# A nanobody against the omega subunit of RNA polymerase

A glutamine stands out on one helix of the omega subunit of bacterial DNA-directed RNA polymerase, a polar side chain with a leucine and a valine for neighbours. The site considered here spans this helix, nearby helical surfaces and an N-terminal loop. All structures and binding outcomes are computed, and none has been measured.

Target sequence: MAMELKKLDYPELETLYKKTGGKYRLTVLLQRRVNELVRGAPKLIAGEQSKDFIGIALEELKQGKISLAEDNQTVVKS

Starting nanobody: EVQLVESGGGVVQPGGSLRLSCVASRIPDNPIFMAWYRQTPGNQRDWLATIFLNGFTLYADSVKGRFTVSRDNAKNTVYLQMNSLRPEDTALYYCRDTLLDYWGQGTLVTVSS

This is the structural model for those sequences.
């Protein structure tokens, strides 16, 4: 499942922290979205993607397709 | 620069158990994702398990029920408990920081009669 992701550097990772509101919010967002994808939820990104659900969720976040609600639990789709 | 060091490999009989450790150093805090892989000669590295910072885990079907991944965030360490080992589990085992794409050097597990 966890295939080769595109390597992040620390500035890219820090950008994701700022976008989500912190490391733990990023973790919960990705965990919950990966779980949705594992259970068959449709991808929110176009094009051919591997079945690397972590990579898919990360790209969805980068494209602004998902975020974590203020309850720190709910995946919000745009 | 992040450094990952695996340990705990060795020789064990079929049906036995081993616990592997992966210590991350030179990192400001715990990795969001840590994964275990294994590799046999002439083959690609096979994904086995991933553990998230919040404790969520995913397993490959081939090891589900026999292997358990866990983490101790205070020690920046991830573990792989391997039970009911079989000869086909013989491999070099690697841990990986999935987002930053850092790999350890590997620890050898040999399962033989």
């Amino acid at each position: 499942m966890a295939m080769e992701l595109k390597k992040l550097d620390y500035p890219e990772l820090e950008t994701l922290y700022k976008k989500t509101g912190g490391k733990y919010r990023l973790t919960v967002l990705l965990q919950r979205r990966v779980n949705e994808l594992v259970r068959g939820a449709p991808k929110l990104i176009a094009g051919e993607q591997s079945k690397d659900f972590i990579g898919i969720a990360l790209e969805e976040l980068k494209q602004g397709k998902i975020s974590l609600a203020e309850d720190n639990q709910t995946v919000v789709k745009s | 620069e992040v450094q990952l060091v695996e340990s705990g490999g060795g020789v064990v009989q079929p049906g036995g158990s081993l616990r592997l450790s992966c210590v991350a150093s030179r990192i400001p805090d715990n990795p969001i994702f840590m994964a275990w892989y294994r590799q046999t000669p002439g083959n690609q590295r096979d994904w086995l398990a991933t553990i998230f910072l919040n404790g969520f885990t995913l397993y490959a079907d081939s090891v589900k029920g026999r292997f358990t991944v866990s983490r101790d965030n205070a020690k920046n360490t991830v573990y792989l408990q391997m039970n009911s080992l079989r000869p086909e589990d013989t491999a070099l085992y690697y841990c990986r920081d999935t987002l930053l794409d850092y790999w350890g050097q590997g620890t050898l597990v040999t399962v033989s009669s």

Numbering is sequential along each chain, with no antibody scheme applied. Each round makes its swaps in the binder and is compared with the working design, the best sequence up to that point.

## The helical face and the N-terminal loop

Round 1 puts serine in place of Phe52, a CDR2 residue lying against the target's Gln31, Val34 and Ile54. The complex is predicted to hold together more tightly, and the variant becomes the working design. Ser52 hydrogen-bonds to Gln31, while the binder's Phe33, Phe56 and Leu58 reach the target's Gln31, Val34 and Val38, respectively. The small side chain may give its neighbours room to settle.

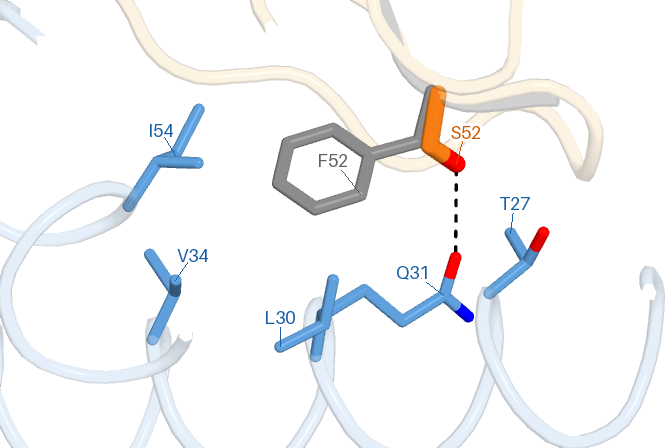
Serine in place of Phe52 near Gln31, Val34 and Ile54, with the old side chain gray, the new one orange and target residues blue. Throughout, dashed lines are the polar contacts of just the one model drawn; a bond that most other predictions lack is treated as absent in the text.

Round 2 introduces isoleucine in place of Leu99 and tyrosine in place of Asp101, both in CDR3. Leu99 touches the target's Leu30 and shares a backbone hydrogen bond with its Leu8, while Asp101 rests on its Lys7. The binder ends up with weaker predicted binding, and the pair is dropped. Ile99 meets the target's Leu13 and Leu58, and Tyr101 its Glu4 and Lys7. The backbone bond disappears, a plausible cost, although neither swap is tested alone.

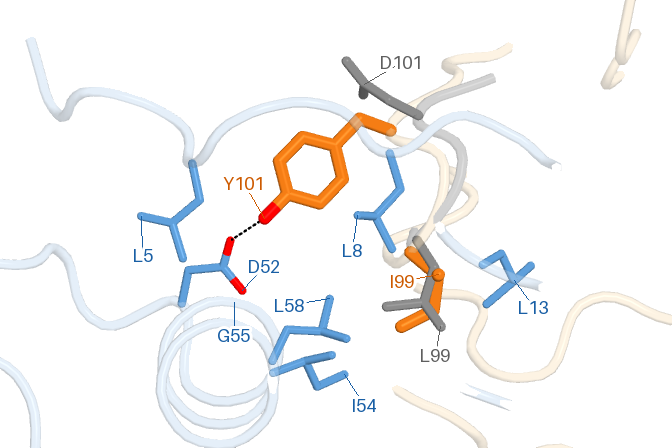
Isoleucine in place of Leu99 and tyrosine in place of Asp101, with the target's Leu8, Leu13 and Leu58.

Round 3 tries leucine in place of Phe56, which covers the target's Gln31, Val34 and Asn35 from CDR2. Once leucine is in the sequence, predicted affinity is lower, so phenylalanine stays. Leu56 reaches the same residues, but contacts shift nearby, and the binder's Phe33 loses Gln31. The broad ring may cover this partly polar surface better.

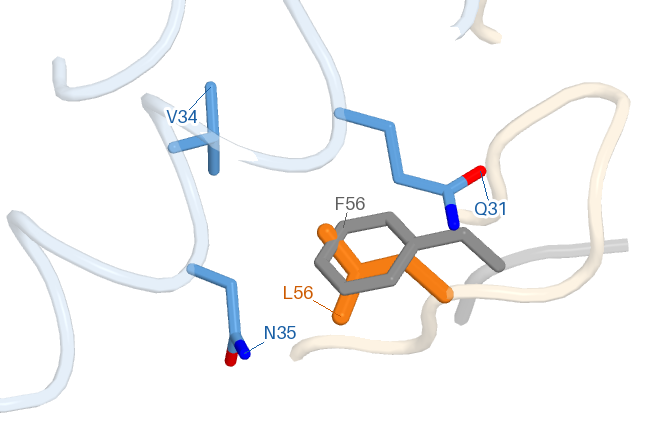
Leucine in place of Phe56, beside the target's Gln31, Val34 and Asn35.

Round 4 combines isoleucine in place of Pro28, a CDR1 residue touching the target's Tyr10, with glycine in place of Asp101, which lies on its Lys7. Modelled binding improves, and both swaps enter the working design. The new residues only graze the target, but the binder's Arg96 now lies against the target's Glu4 and hydrogen-bonds to its backbone. Glycine may let CDR3 adjust, though the credit cannot be divided.

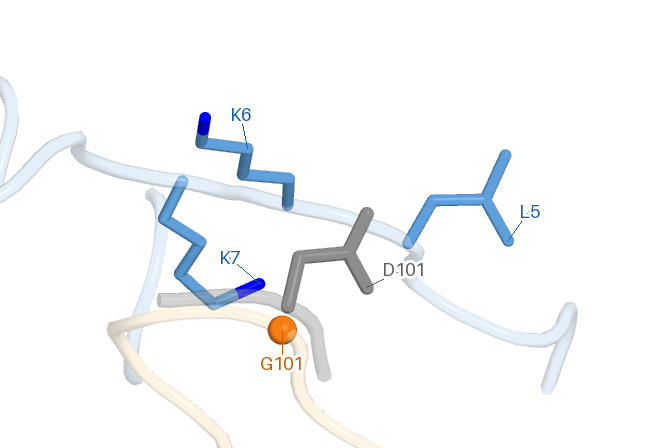
Glycine in place of Asp101, near the target's Leu5, Lys6 and Lys7.

## CDR2 and its neighbours at the target's Gln31

Round 5 brings aspartate in place of Asn30, which makes a backbone hydrogen bond with the target's Lys23, and phenylalanine in place of Ser52, the partner of its Gln31. The pair is expected to lower affinity and is set aside. Asp30 scarcely reaches the lysine despite its opposite charge. Phe52 regains the target's Val34 and Ile54, but the contacts that the binder's Phe33, Phe56 and Leu58 gained in round 1 vanish. Either loss could matter.

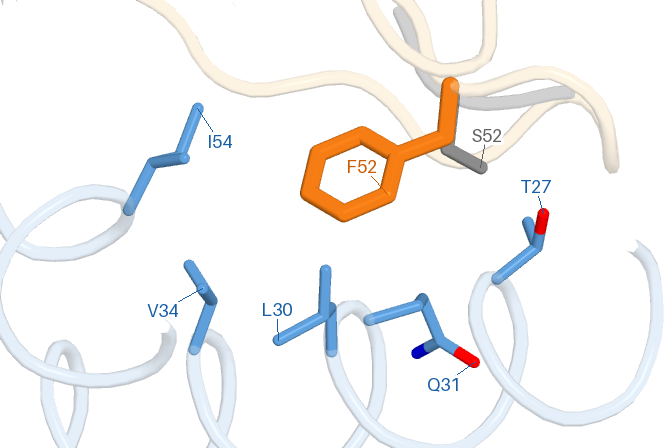
Phenylalanine in place of Ser52, with the target's Gln31, Val34 and Ile54.

Round 6 again takes phenylalanine in place of Ser52 at the target's Gln31, now with arginine in place of Thr98, which touches its Ile54 from CDR3. This variant is predicted to bind worse and is not kept. Arg98 adds a salt bridge to the target's Asp52, yet the same neighbouring contacts are lost as in round 5. The repetition suggests that Phe52 fits poorly in these surroundings.

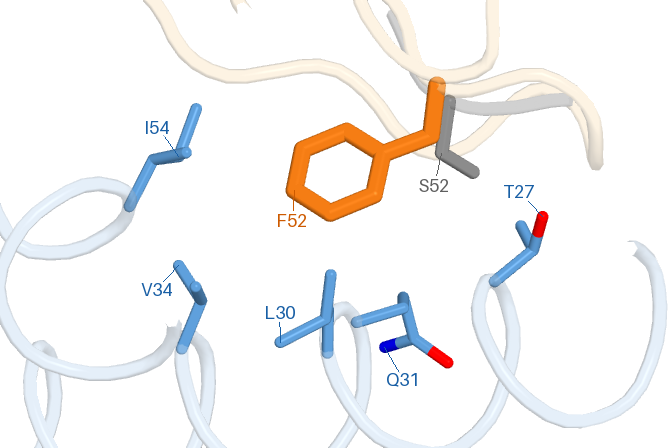
Phenylalanine in place of Ser52, among the target's Thr27, Leu30, Gln31, Val34 and Ile54.

Round 7 pairs phenylalanine in place of Ser52, still bonded to the target's Gln31, with valine in place of Phe33, a CDR1 residue on its Leu30, Gln31 and Ile54. The modelled complex binds more tightly, and this becomes the working design. Val33 hardly touches the target, while Phe52 extends to Leu30 as well as Gln31, Val34 and Ile54. The binder's Asn54 takes over hydrogen bonding to Gln31. The two phenylalanines probably competed for one hydrophobic patch, which a single ring can now occupy fully.

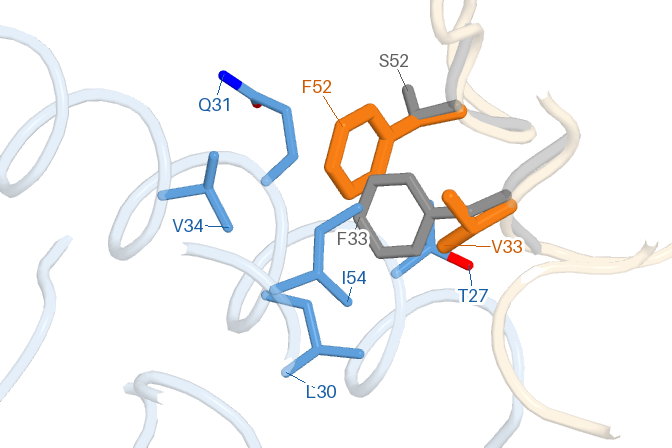
Phenylalanine in place of Ser52 and valine in place of Phe33, facing the target's Leu30, Gln31, Val34 and Ile54.

Round 8 tests threonine in place of Ile28, which has no stable contact, and phenylalanine in place of Val33, which grazes the target's Ile54. The binder ends up with far weaker predicted binding, and both swaps are discarded. Thr28 also lacks a stable contact. Phe33 reclaims the target's Leu30 from Phe52, and hydrogen bonds from the binder's Asp29 and Asn54 are lost. This fits competition between the rings, although threonine may contribute.

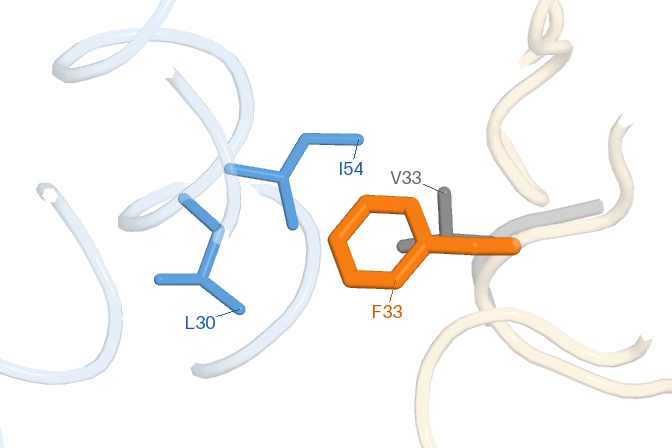
Phenylalanine in place of Val33, beside the target's Leu30 and Ile54.

## The hydrophobic surfaces facing CDR2 and CDR3

Round 9 introduces histidine in place of Phe52, on the patch around the target's Leu30, and arginine in place of Leu100, which lies along its Leu8, Asp9, Tyr10 and Leu13. With these in the sequence, predicted affinity is much lower, and the working design stands. No reliable binding geometry emerges, so new contacts cannot be described. Both swaps bring polar groups to largely hydrophobic surfaces, and either could be responsible.

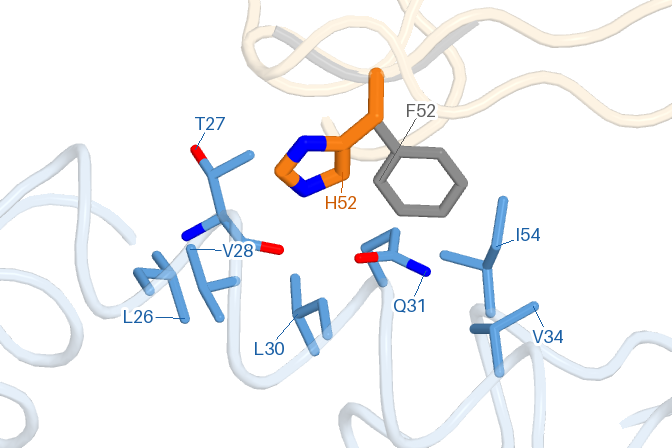
Histidine in place of Phe52, laid onto the earlier design's pose near the target's Leu30, Gln31, Val34 and Ile54.

Round 10 makes a single swap, tyrosine in place of Phe52, the ring covering the target's Leu30, Gln31, Val34 and Ile54. Predicted binding worsens sharply, and tyrosine is rejected. The variant cannot be placed on the target with confidence. Since only a hydroxyl is added, the patch may have no room or bonding partner for one at the ring's tip.

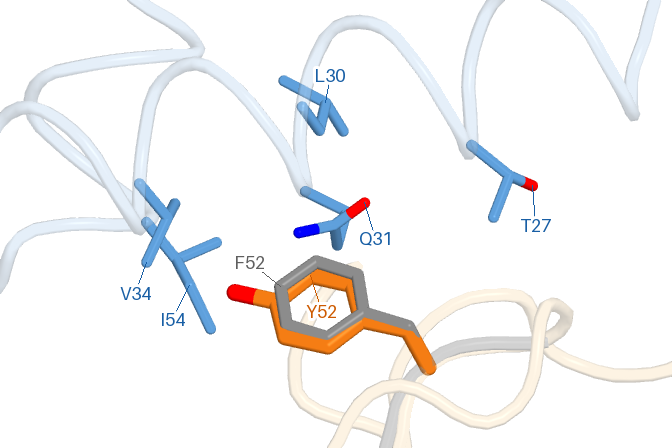
Tyrosine in place of Phe52, overlaid on the earlier design's pose with the target's Leu30, Gln31, Val34 and Ile54.

Round 11 sets tryptophan in place of Asn30, with its backbone bond to the target's Lys23, and glutamine in place of Phe52 on the hydrophobic patch. The pair is expected to lower affinity greatly and is not carried forward. Again the binder's placement is uncertain. Glutamine may replace the ring's packing poorly now that Phe33 is gone, but the bulky tryptophan could also interfere.

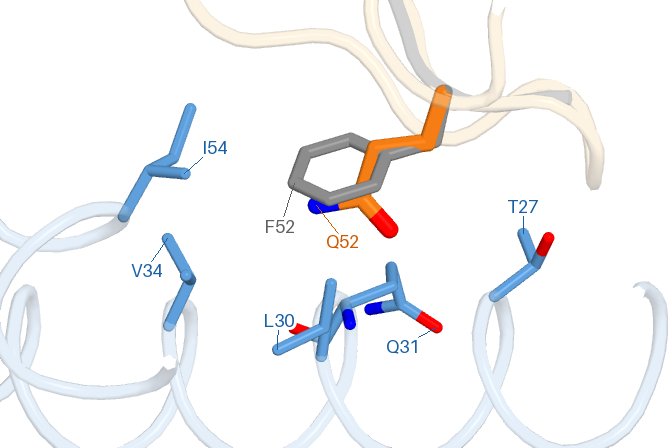
Glutamine in place of Phe52, laid onto the earlier design's pose beside the target's Leu30, Gln31, Val34 and Ile54.

Round 12 uses tyrosine in place of Leu99 and glycine in place of Tyr102. Leu99 now pairs its backbone with the target's Lys7 and Leu8 and touches its Leu8 and Leu58, whereas Tyr102 has no lasting contact. This variant is predicted to bind far worse and is dropped. Tyr99 meets the target's Leu8, Tyr10 and Leu13 without the backbone bonds, and the binder's Leu100 loses Asp9 and Leu13. The larger ring probably displaces CDR3, though Gly102, itself out of contact, may also loosen the loop.

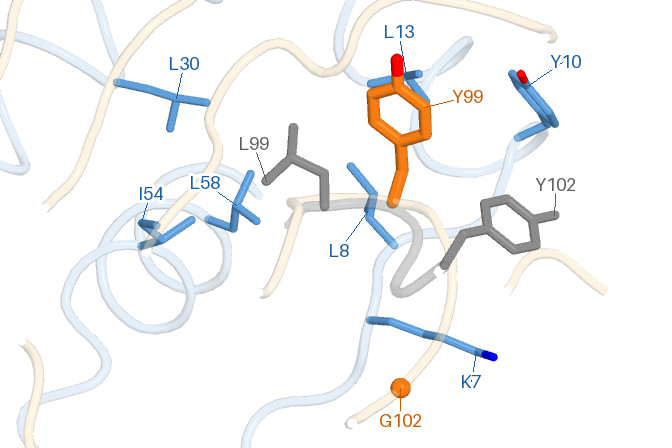
Tyrosine in place of Leu99 and glycine in place of Tyr102, with the target's Lys7, Leu8, Tyr10 and Leu13.

Round 13 combines tyrosine in place of Ile28, which makes no stable contact, with histidine in place of Phe52 on the Leu30 patch of the target. The complex is predicted to be much weaker, and neither swap is kept. No dependable structure results. Histidine is shared with round 9, which makes its smaller, more polar ring the likelier cause, without isolating it.

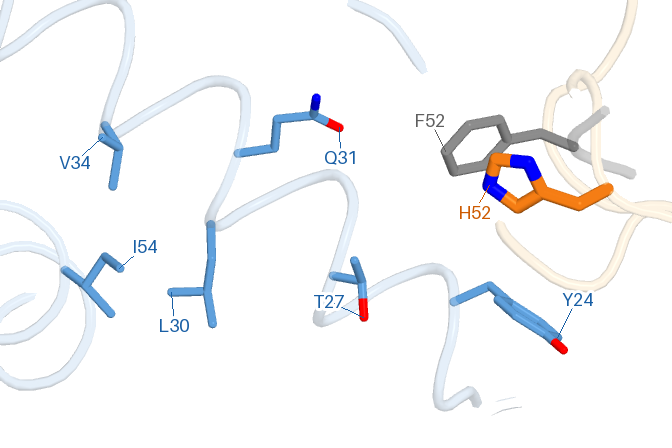
Histidine in place of Phe52, near the target's Thr27, Leu30, Gln31, Val34 and Ile54.

Round 14 tries leucine in place of Arg96, which touches the target's Glu4 and bonds to its Leu5 backbone, and phenylalanine in place of the non-contacting Tyr102. The binder ends up with about the same predicted binding, and the working design is unchanged. Leu96 only brushes Glu4, and Phe102 makes no stable contact. The arginine's interactions seem dispensable here, perhaps because water competes for them at the edge of the site.

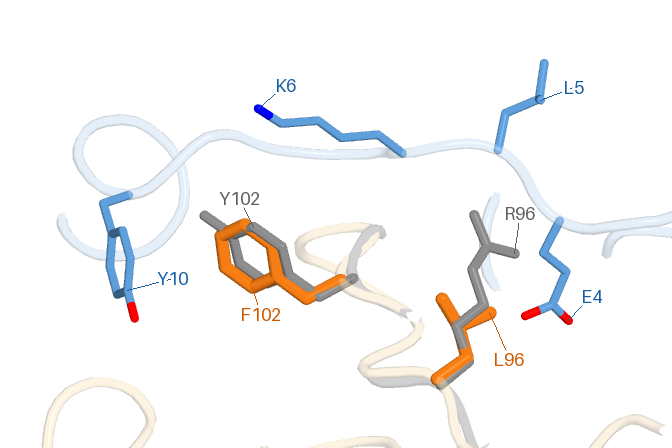
Leucine in place of Arg96 and phenylalanine in place of Tyr102, with the target's Glu4, Leu5, Lys6 and Tyr10.

Round 15 places isoleucine in place of Phe52, which spans the target's Leu30, Gln31, Val34 and Ile54. Once it is in the sequence, predicted affinity is lower, so phenylalanine remains. Ile52 keeps Gln31 and Ile54 but misses Leu30 and Val34. Hydrophobic character apparently preserves the binding geometry, while full coverage takes the wider ring.

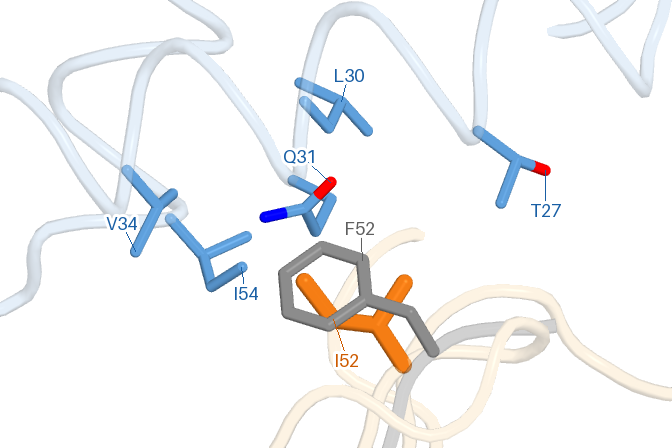
Isoleucine in place of Phe52, facing the target's Leu30, Gln31, Val34 and Ile54.

Round 16 puts tryptophan in place of Leu99, which bonds to the target's backbone at Lys7 and Leu8 and rests on its Leu8 and Leu58. Modelled binding worsens greatly, and leucine is retained. Trp99 additionally reaches the target's Leu13, Leu26 and Leu30, but the backbone bond to Lys7 is lost, as is the packing of the binder's Arg96 on the target's Glu4. The extra bulk probably costs more in loop alignment than it gains in packing.

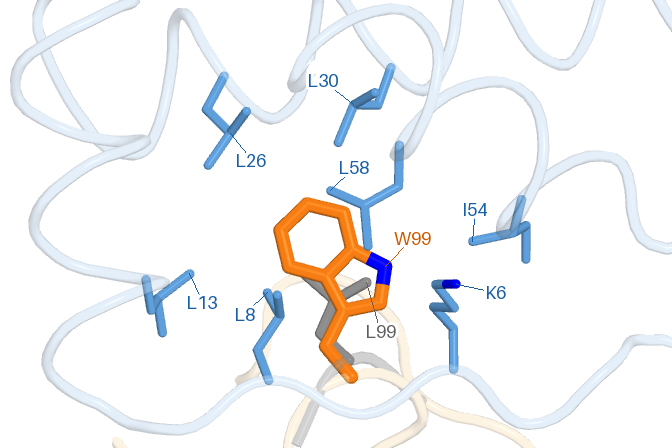
Tryptophan in place of Leu99, among the target's Leu8, Leu13, Leu26, Leu30 and Leu58.

## The interface as a whole

The best design is that of round 7, with isoleucine in place of Pro28, valine in place of Phe33 and glycine in place of Asp101. Its interface is modelled with confidence, and it is predicted to bind far better than the starting nanobody.

Final sequence: EVQLVESGGGVVQPGGSLRLSCVASRIIDNPIVMAWYRQTPGNQRDWLATIFLNGFTLYADSVKGRFTVSRDNAKNTVYLQMNSLRPEDTALYYCRDTLLGYWGQGTLVTVSS

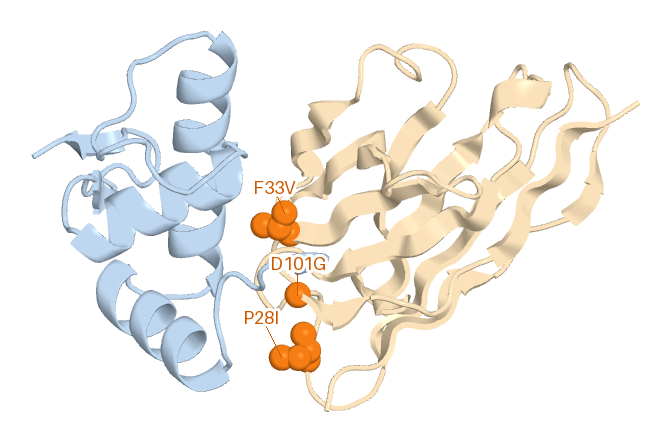
The final complex, with the target pale blue, the binder pale orange and side chains that differ from the start as orange spheres.

The predictions favor a single phenylalanine on the target's Leu30, Gln31, Val34 and Ile54, best supplied from binder position 52 with a smaller residue such as valine at 33. Around it, the binder's Asn54 hydrogen-bonds to Gln31, its Phe56 is preferred to leucine over the target's Gln31 and Asn35, and its Asp29 and Asn30 make backbone bonds with the target's Lys23. In CDR3, the predictions favor leucine at 99, its backbone paired with the target's Lys7 and Leu8, alongside the hydrophobic Leu100. Binder positions 96 and 102 appear more tolerant. The features to avoid are phenylalanines at both 33 and 52, polar replacements for Phe52 once position 33 is small, and large aromatic side chains at 99, where added contact comes at the expense of backbone pairing.